Side-chain preferences of a minibinder against a C40 family peptidase

A cysteine set in a loop is the signature residue of the target, a C40 family peptidase from Flammeovirgaceae. The design examined here begins as a 75-residue minibinder. All structures are computed, and every effect on binding is inferred from the modelled interfaces rather than measured.

Target sequence: MEGISFITDKYGYKKQVVVDIDLHGKLLKKLFKKLDLETEDRVDVSPRTLHVNGGGGIEPIPVSTSQIEEVKNQKQIEIEEEEKKEIENTSFIQPDSVLSAMTLEDQEKALKIQAILEKAESLIGTPYSFGGVDNSGIDCSGFTSLSFGAAEIALPRISKDQSLVGNAITQTELKPGDLVFFGTGTPNSVNHVGIVAEANSPEDIKFIHASSSKGVTISSLNSGYWSGVYIKAKRVV

Starting binder: MEIDRIYRLKLGEISYLYYKDENGVYKLKPEDGDEAVAEIRTNKKGRRFLFINIEERLSKKGLLILKAFYENVLQ

Predicted structure:
């Protein structure tokens, strides 16, 4: 059809439909008019203001989150000294299966997960896009990359590629530090990612992510929206 | 309107952003997503093209968002 074409990937799979607006503008208008007659739903259109100063309000969560992280690192050294003393004074029996399951590798993984989650939490309230929304500031996969960087783990730049690393994890196996992936656009096509912060039960899972509307925030995986667009999970640590 | 503005298109719990990038391309993306799902571009001859990601499932709500994007860009 003249004025309608496709863009394909290098494997020949169609990725985009291209419509010549000047050729098919009347057809598009007819489609949209028919859509208006079929539903009373209407889209609210509003400017999204990106403010550095917030108009007399408070700026986005400041670098104090990073300062808190630095203090935590220094505090970790001090805690090790105090914990040695507490260990000497602690007298209780733990199940042997718990103690025997903790290797040095498991302890190192737990420290990495702690560092990732502390970084992620320190970013809560950070605007999604300071100065841009397509490739600047903190987007969803930039947020996960920055957070995992606190444990010296490099993730791919985009969420789709992040969804290909690590071990596959079922929803019932989710633990803090796991990556959760969503298809908010095309079904089964990853375009969003978050970090599990809490997994109290399969029905009570919370994740931290960079939301375009709310910046870095916590959401429930079990909400109708997020459960409906959930694709898969990966464990990198 | 000399500053790049970001506009929100909201329908219930569905939320999208649209904006004009530095190359003059209008882009539509999910608010909680990384990638644009539609674009409007103008070529050097002034002809305008609507690009729609074919991987996107265009529900009735998605079509309403696309309509709002189209009408606000071309208004």
């Amino acid at each position: 059809m003249e004025g309608i074409s496709f863009i394909t990937d290098k494997y020949g799979y169609k990725k985009q439909v291209v419509v010549d607006i000047d050729l098919h503008g009347k057809l598009l208008k007819k489609l949209f008019k028919k859509l208006d007659l079929e539903t009373e739903d209407r889209v609210d259109v509003s400017p999204r203001t990106l403010h550095v100063n917030g108009g007399g309000g408070i700026e986005p969560i400041p670098v104090s989150t990073s300062q808190i992280e630095e203090v935590k690192n220094q505090k970790q050294i001090e805690i090790e000294e105090e914990e040695k003393k507490e260990i000497e004074n602690t007298s209780f029996i733990q199940p042997d299966s718990v103690l025997s399951a903790m290797t040095l590798e498991d302890q190192e993984k737990a420290l990495k997960i702690q560092a990732i989650l502390e970084k992620a939490e320190s970013l809560i309230g950070t605007p999604y896009s300071f100065g841009g929304v397509d490739n600047s500031g903190i987007d969803c996969s930039g947020f996960t990359s920055l957070s995992f960087g606190a444990a010296e783990i490099a993730l791919p730049r985009i969420s789709k590629d992040q969804s290909l690393v690590g071990n596959a994890i079922t929803q019932t196996e989710l633990k803090p530090g796991d990556l959760v992936f969503f298809g908010t656009g095309t079904p089964n096509s990853v375009n969003h990612v978050g970090i599990v912060a809490e997994a109290n039960s399969p029905e009570d899972i919370k994740f931290i992510h960079a939301s375009s509307s709310k910046g870095v925030t916590i959401s429930s995986l079990n909400s109708g929206y997020w459960s409906g667009v959930y694709i898969k999970a990966k464990r990198v640590v | 309107m000399e500053i790049d503005r970001i506009y929100r298109l909201k329908l219930g719990e569905i939320s999208y952003l649209y904006y004009k990038d530095e190359n003059g391309v209008y882009k539509l993306k999910p608010e909680d997503g990384d990638e644009a799902v539609a674009e409007i571009r103008t070529n050097k001859k002034g002809r305008r093209f609507l690009f729609i990601n074919i991987e996107e499932r265009l529900s009735k709500k998605g079509l309403l968002i696309l309509k709002a994007f189209y009408e606000n860009v071309l208004q």

In the starting model, the binder's first strand pairs with target residues D44 to R48, and its fifth with target K15 to I21. Its helix lies against target L28, F32, L35 and V43. Each trial is compared with the reference, the best design up to that point. Mutations are always in the binder, and target residues are identified as such.

Of the two, the starting design and its L64V/K67D variant, the better predicted binder is the starting design. L64 rests on target L35 and T39, while K67 lies against target F32 and forms a salt bridge with target D36. The variant cannot be placed reliably. Valine shortens a hydrophobic contact and aspartate would face another acid, so either could be responsible.

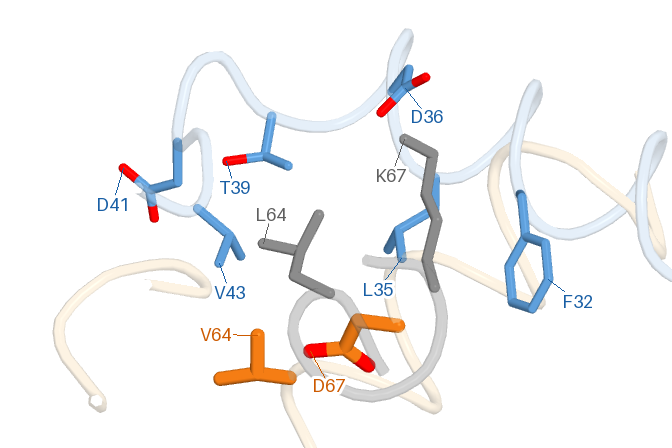
L64V/K67D overlaid on the reference pose near target F32, L35, D36 and T39, with old side chains gray, new ones orange and target residues blue. Throughout, dashed lines are the polar contacts of just the one model drawn; the discussion ignores those that don't recur across predictions.

With K29Y, predicted binding comes out much stronger than for the reference. The lysine has no consistent partner, whereas the tyrosine packs against target F130. The binder shifts, bringing L17 and Y19 onto the same ring and P30 onto target G185, while N53 loses its hydrogen bond to target Q16. The aromatic side chain probably favors a pose that buries F130. This variant becomes the reference.

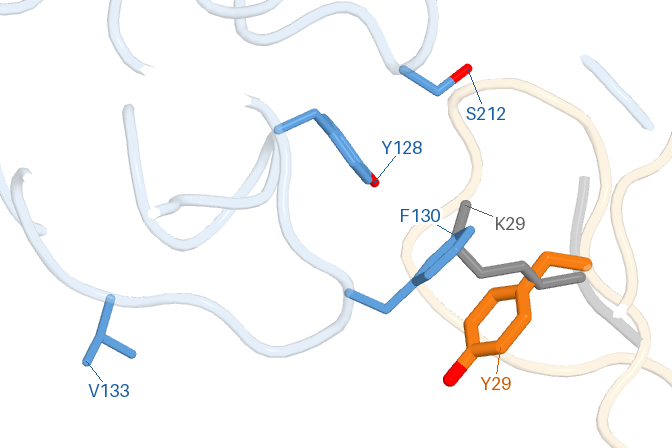
K29Y beside target Y128, F130, V133 and S212.

With K60E/K67S, the binder is expected to bind far less tightly. K60 only grazes target L35 and E38, and glutamate makes no lasting contact there. S67 still touches target F32 but loses the salt bridge to target D36, and binder E55 parts from target K160. Removing two positive charges beside an acidic helix is a plausible cause.

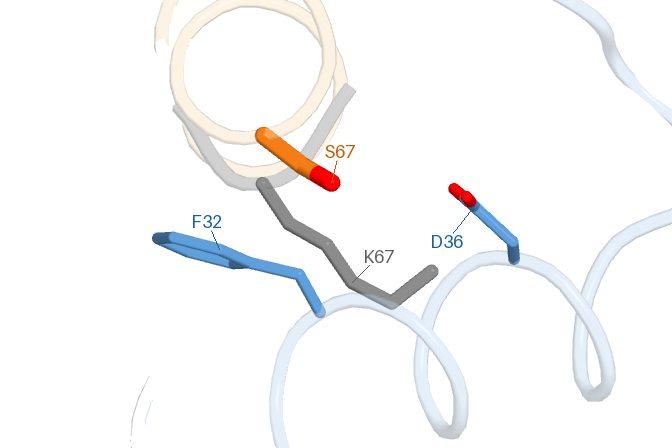
K67S with target F32 and D36.

Between the reference and the R48T/R57E variant, neither emerges as the better predicted binder. T48 keeps the backbone pairing and packing with target I21 but gives up the salt bridge and hydrogen bond to target D22. At position 57, a hydrogen bond to target T186 becomes a packing contact. The bridge to D22 appears dispensable in this combination, and the reference stands.

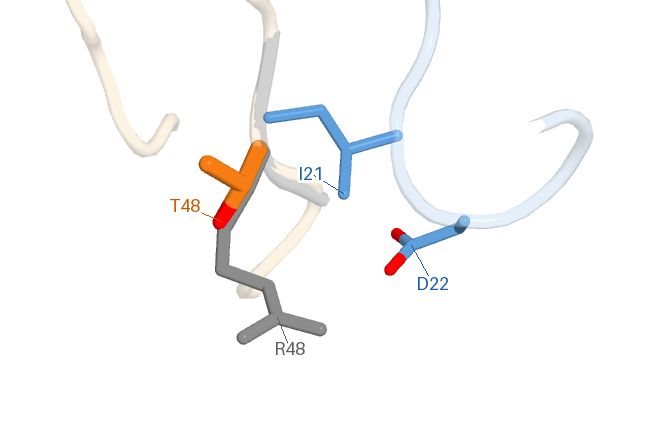
R48T with target I21 and D22.

With R8Q/Y29K, computed binding is about equal to that of the reference. Glutamine preserves the backbone bond to target S46 and removes a positive charge from beside target R48. The restored K29 now reaches target F130, so that contact does not strictly require a ring. Relief of repulsion may offset the loss of tyrosine, although the effects are not separated. Neither mutation is kept.

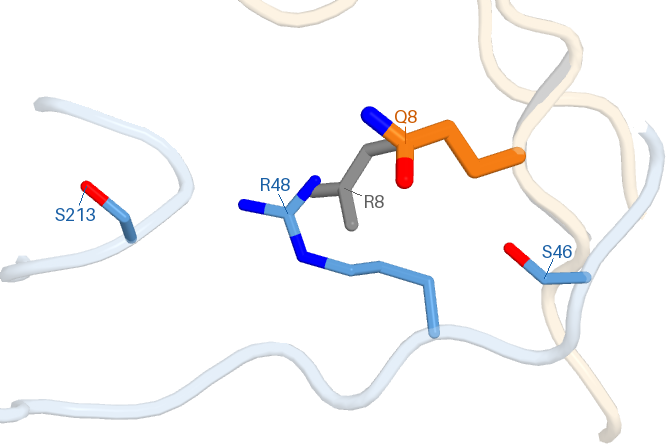
R8Q near target S46, R48 and S213.

With L9K/R48I, the binder is expected to bind much less tightly. L9 normally sits on target V43 and V45, and binder R48 engages target I21 and D22, but the variant has no dependable pose. Since position 48 tolerated threonine, suspicion falls on forcing lysine against two valines, though isoleucine may also contribute.

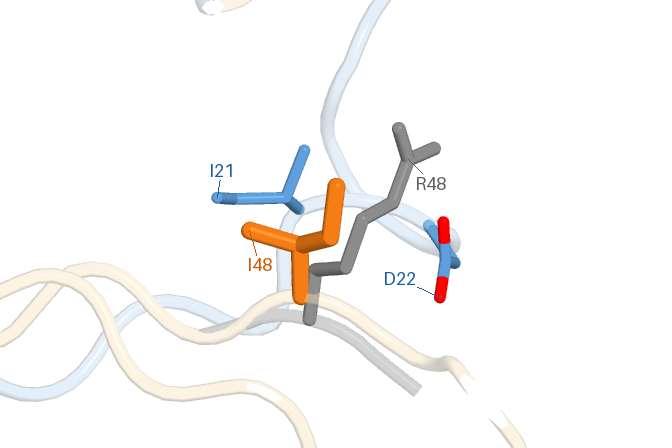
R48I overlaid on the reference pose beside target I21 and D22.

Of the reference and the F49Y variant, neither is predicted to be the better binder. Both rings lie across target V18 and D20, and the added hydroxyl finds no new partner. Phenylalanine is retained.

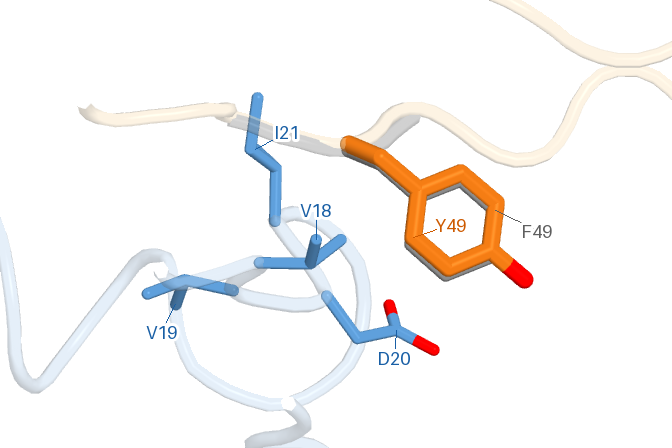
F49Y against target V18, V19, D20 and I21.

With D34T/F49Y, predicted binding comes out far weaker than for the reference. D34 sits against the target's signature cysteine, C140, and hydrogen bonds to target S141, S159 and N191. Threonine exchanges this network for a bond to target S212, the pose shifts, and L17, Y19 and Y29 all leave target F130. Because F49Y alone was neutral and its contacts are unchanged, the loss points to D34T. A short carboxylate seems well matched to this pocket of hydrogen-bond donors.

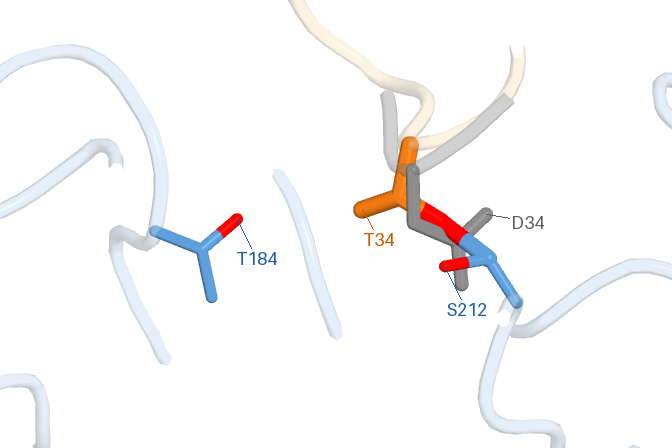
D34T near target T184 and S212, with the old binder overlaid on the new pose.

With Y70H, the binder is expected to bind less tightly. Tyrosine spans target I21, L28 and F32, whereas histidine no longer reaches L28. The smaller, more polar ring probably covers this hydrophobic patch less well.

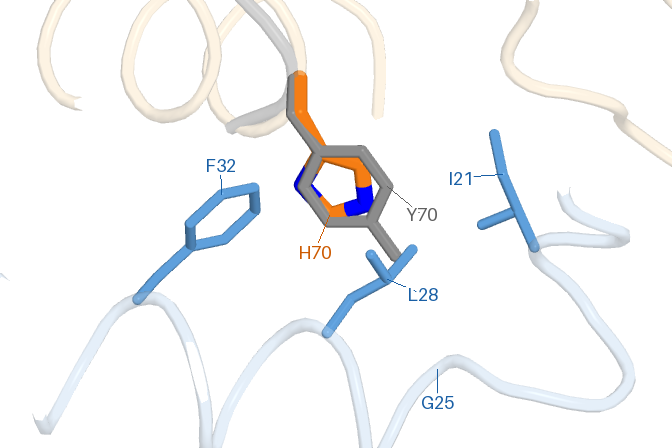
Y70H among target I21, G25, L28 and F32.

Set against the P30E/D32I variant, the reference is the better predicted binder. Position 30 moves from target G185 to target S213. I32 still packs on target H192 and W226, but the aspartate's hydrogen bonds to target H192, S211 and S212 give way to a backbone bond with S211. Binder Y19 also leaves target F130. Both the lost polar network and the lost rigidity of proline could matter.

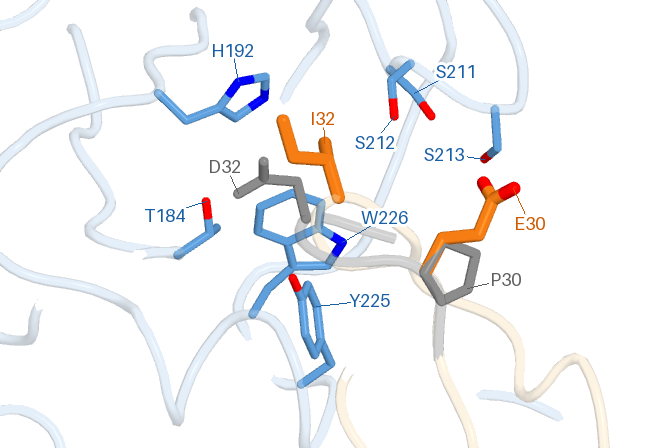
P30E/D32I near target T184, H192, S211, S212, S213 and W226, with the old binder overlaid on the new pose.

With R8E/N72Q, modelled binding is stronger than for the reference. E8 keeps the backbone bond to target S46 and turns the repulsion from target R48 into a salt bridge. Q72 rests on target V45, as the asparagine did. The charge reversal is the more evident explanation, but it is not tested alone, and both mutations pass into the new reference.

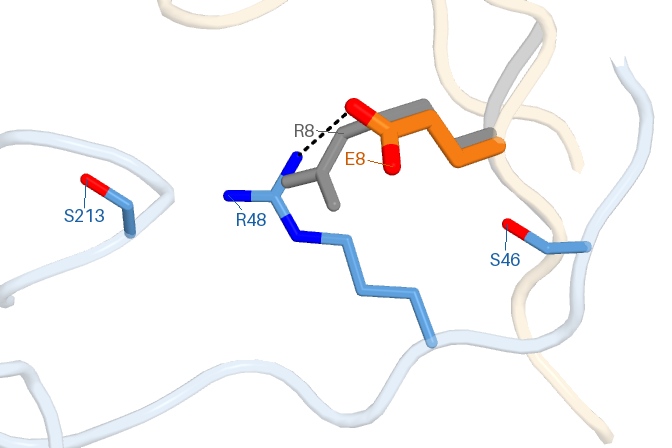
R8E near target S46, R48 and S213.

With K20F/F49Y, the binder is expected to bind just as tightly. Position 20 has no persistent target contact with either side chain, and Y49 again covers target V18 and D20. A hydrophobic residue apparently adds little without a surface to meet, and the reference is unchanged.

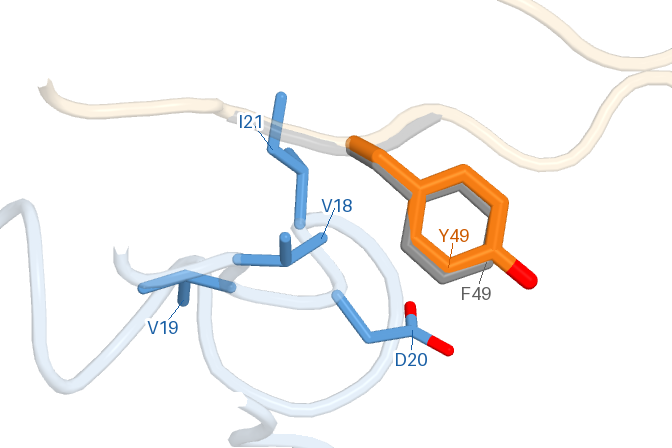
F49Y beside target V18, V19, D20 and I21.

Of the reference and the Y19L variant, the better predicted binder is the reference, by a wide margin. Tyrosine packs on target F130, while leucine finds no stable contact. The binder moves, pulling L17 and Y29 off that ring and P30 off target G185. Y19 therefore seems to support the whole cluster in a way that a smaller aliphatic residue cannot.

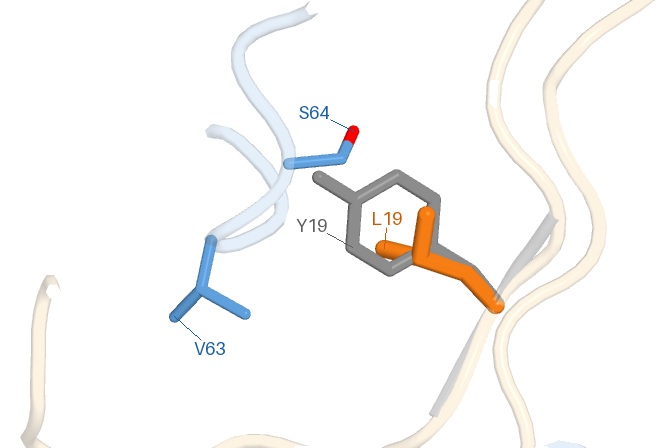
Y19L with target V63 and S64, the old binder overlaid on the new pose.

With I52V/K60Y, predicted binding comes out stronger than for the reference. V52 preserves the backbone pairing and packing with target V17, and Y60 lies on target L35 and T39, as K60 does in the reference. A ring may cover that surface more fully, but the unchanged partners leave the gain unexplained and neither mutation can claim it alone. Both are carried forward.

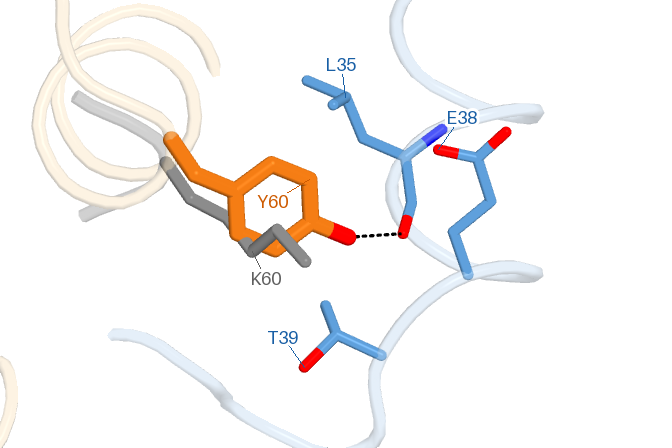
K60Y beside target L35, E38 and T39.

With E31D, the binder is expected to bind less tightly. Aspartate keeps the salt bridge to target R48 and the backbone bond to target T184, and adds a hydrogen bond to target S212. Binder E35 also gains a bridge to target K160. These contacts do not account for the decline.

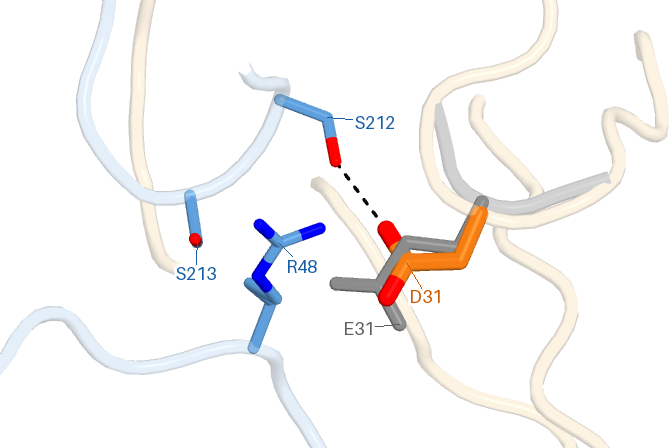
E31D near target R48, S212 and S213.

Between the reference and the E8M/K67M variant, the reference is by far the better predicted binder. The methionines maintain packing, M8 on target R48 and M67 on target F32 and D36, but the salt bridges to R48 and D36 both disappear. Length without charge appears to be a poor substitute, although the cost cannot be divided between the two sites.

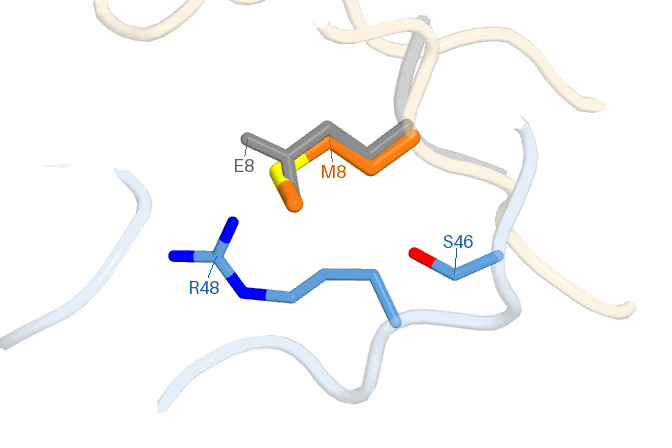
E8M with target S46 and R48.

With Y7V/R47L, computed binding is weaker than for the reference. Y7 lies on target P47, whereas valine merely brushes the neighboring residues. L47 trades the arginine's salt bridge with target D20 for packing against target D22. Either the lost ring contact or the lost charge pair could explain the result.

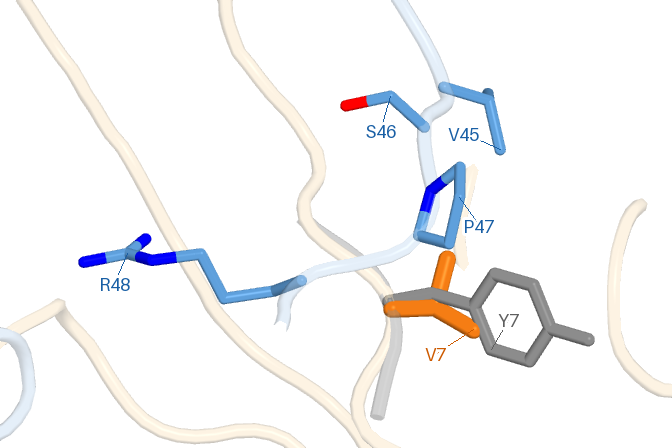
Y7V along target V45, S46, P47 and R48.

The best design overall is the one reached with I52V/K60Y. It carries R8E/K29Y/I52V/K60Y/N72Q relative to the start, has a confidently modelled interface, and is predicted to bind much more strongly than the starting binder.

Final binder: MEIDRIYELKLGEISYLYYKDENGVYKLYPEDGDEAVAEIRTNKKGRRFLFVNIEERLSYKGLLILKAFYEQVLQ

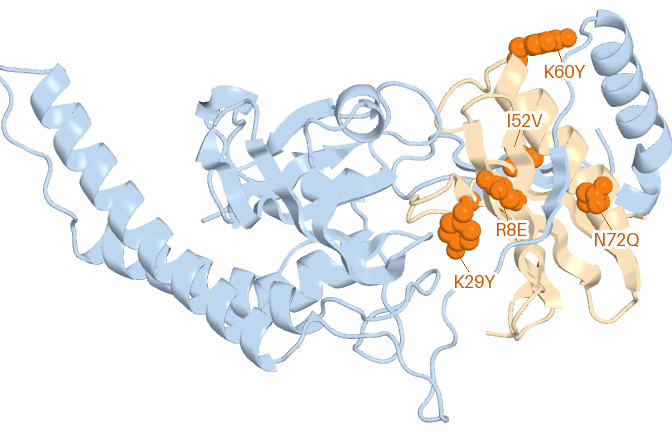
The final complex, with the target pale blue, the binder pale orange and side chains that differ from the start as orange spheres.

The predictions favor a binder that pairs with both target strands and fills the region around target C140 and F130. The clearest preferences are aspartate at binder position 34, in the polar pocket by the cysteine, tyrosines at 19 and 29, gathered with L17 around target F130, and tyrosine at 70, over target I21, L28 and F32. Glutamate is preferred to aspartate at 31, while position 49 accepts phenylalanine or tyrosine.

Evidence from paired mutations is less direct. It favors E8 opposite target R48, K67 opposite target D36 and binder R47 opposite target D20, together with P30 and a hydrogen-bonding D32 beside the pocket. It also supports a ring at 7, leucines at 9 and 64, and Y60 accompanied by V52. The changes to avoid, on these models, are removing complementary charges, placing a charge against target V43 and V45, shrinking the aromatic contacts, and disturbing the acidic loop that reaches toward the cysteine.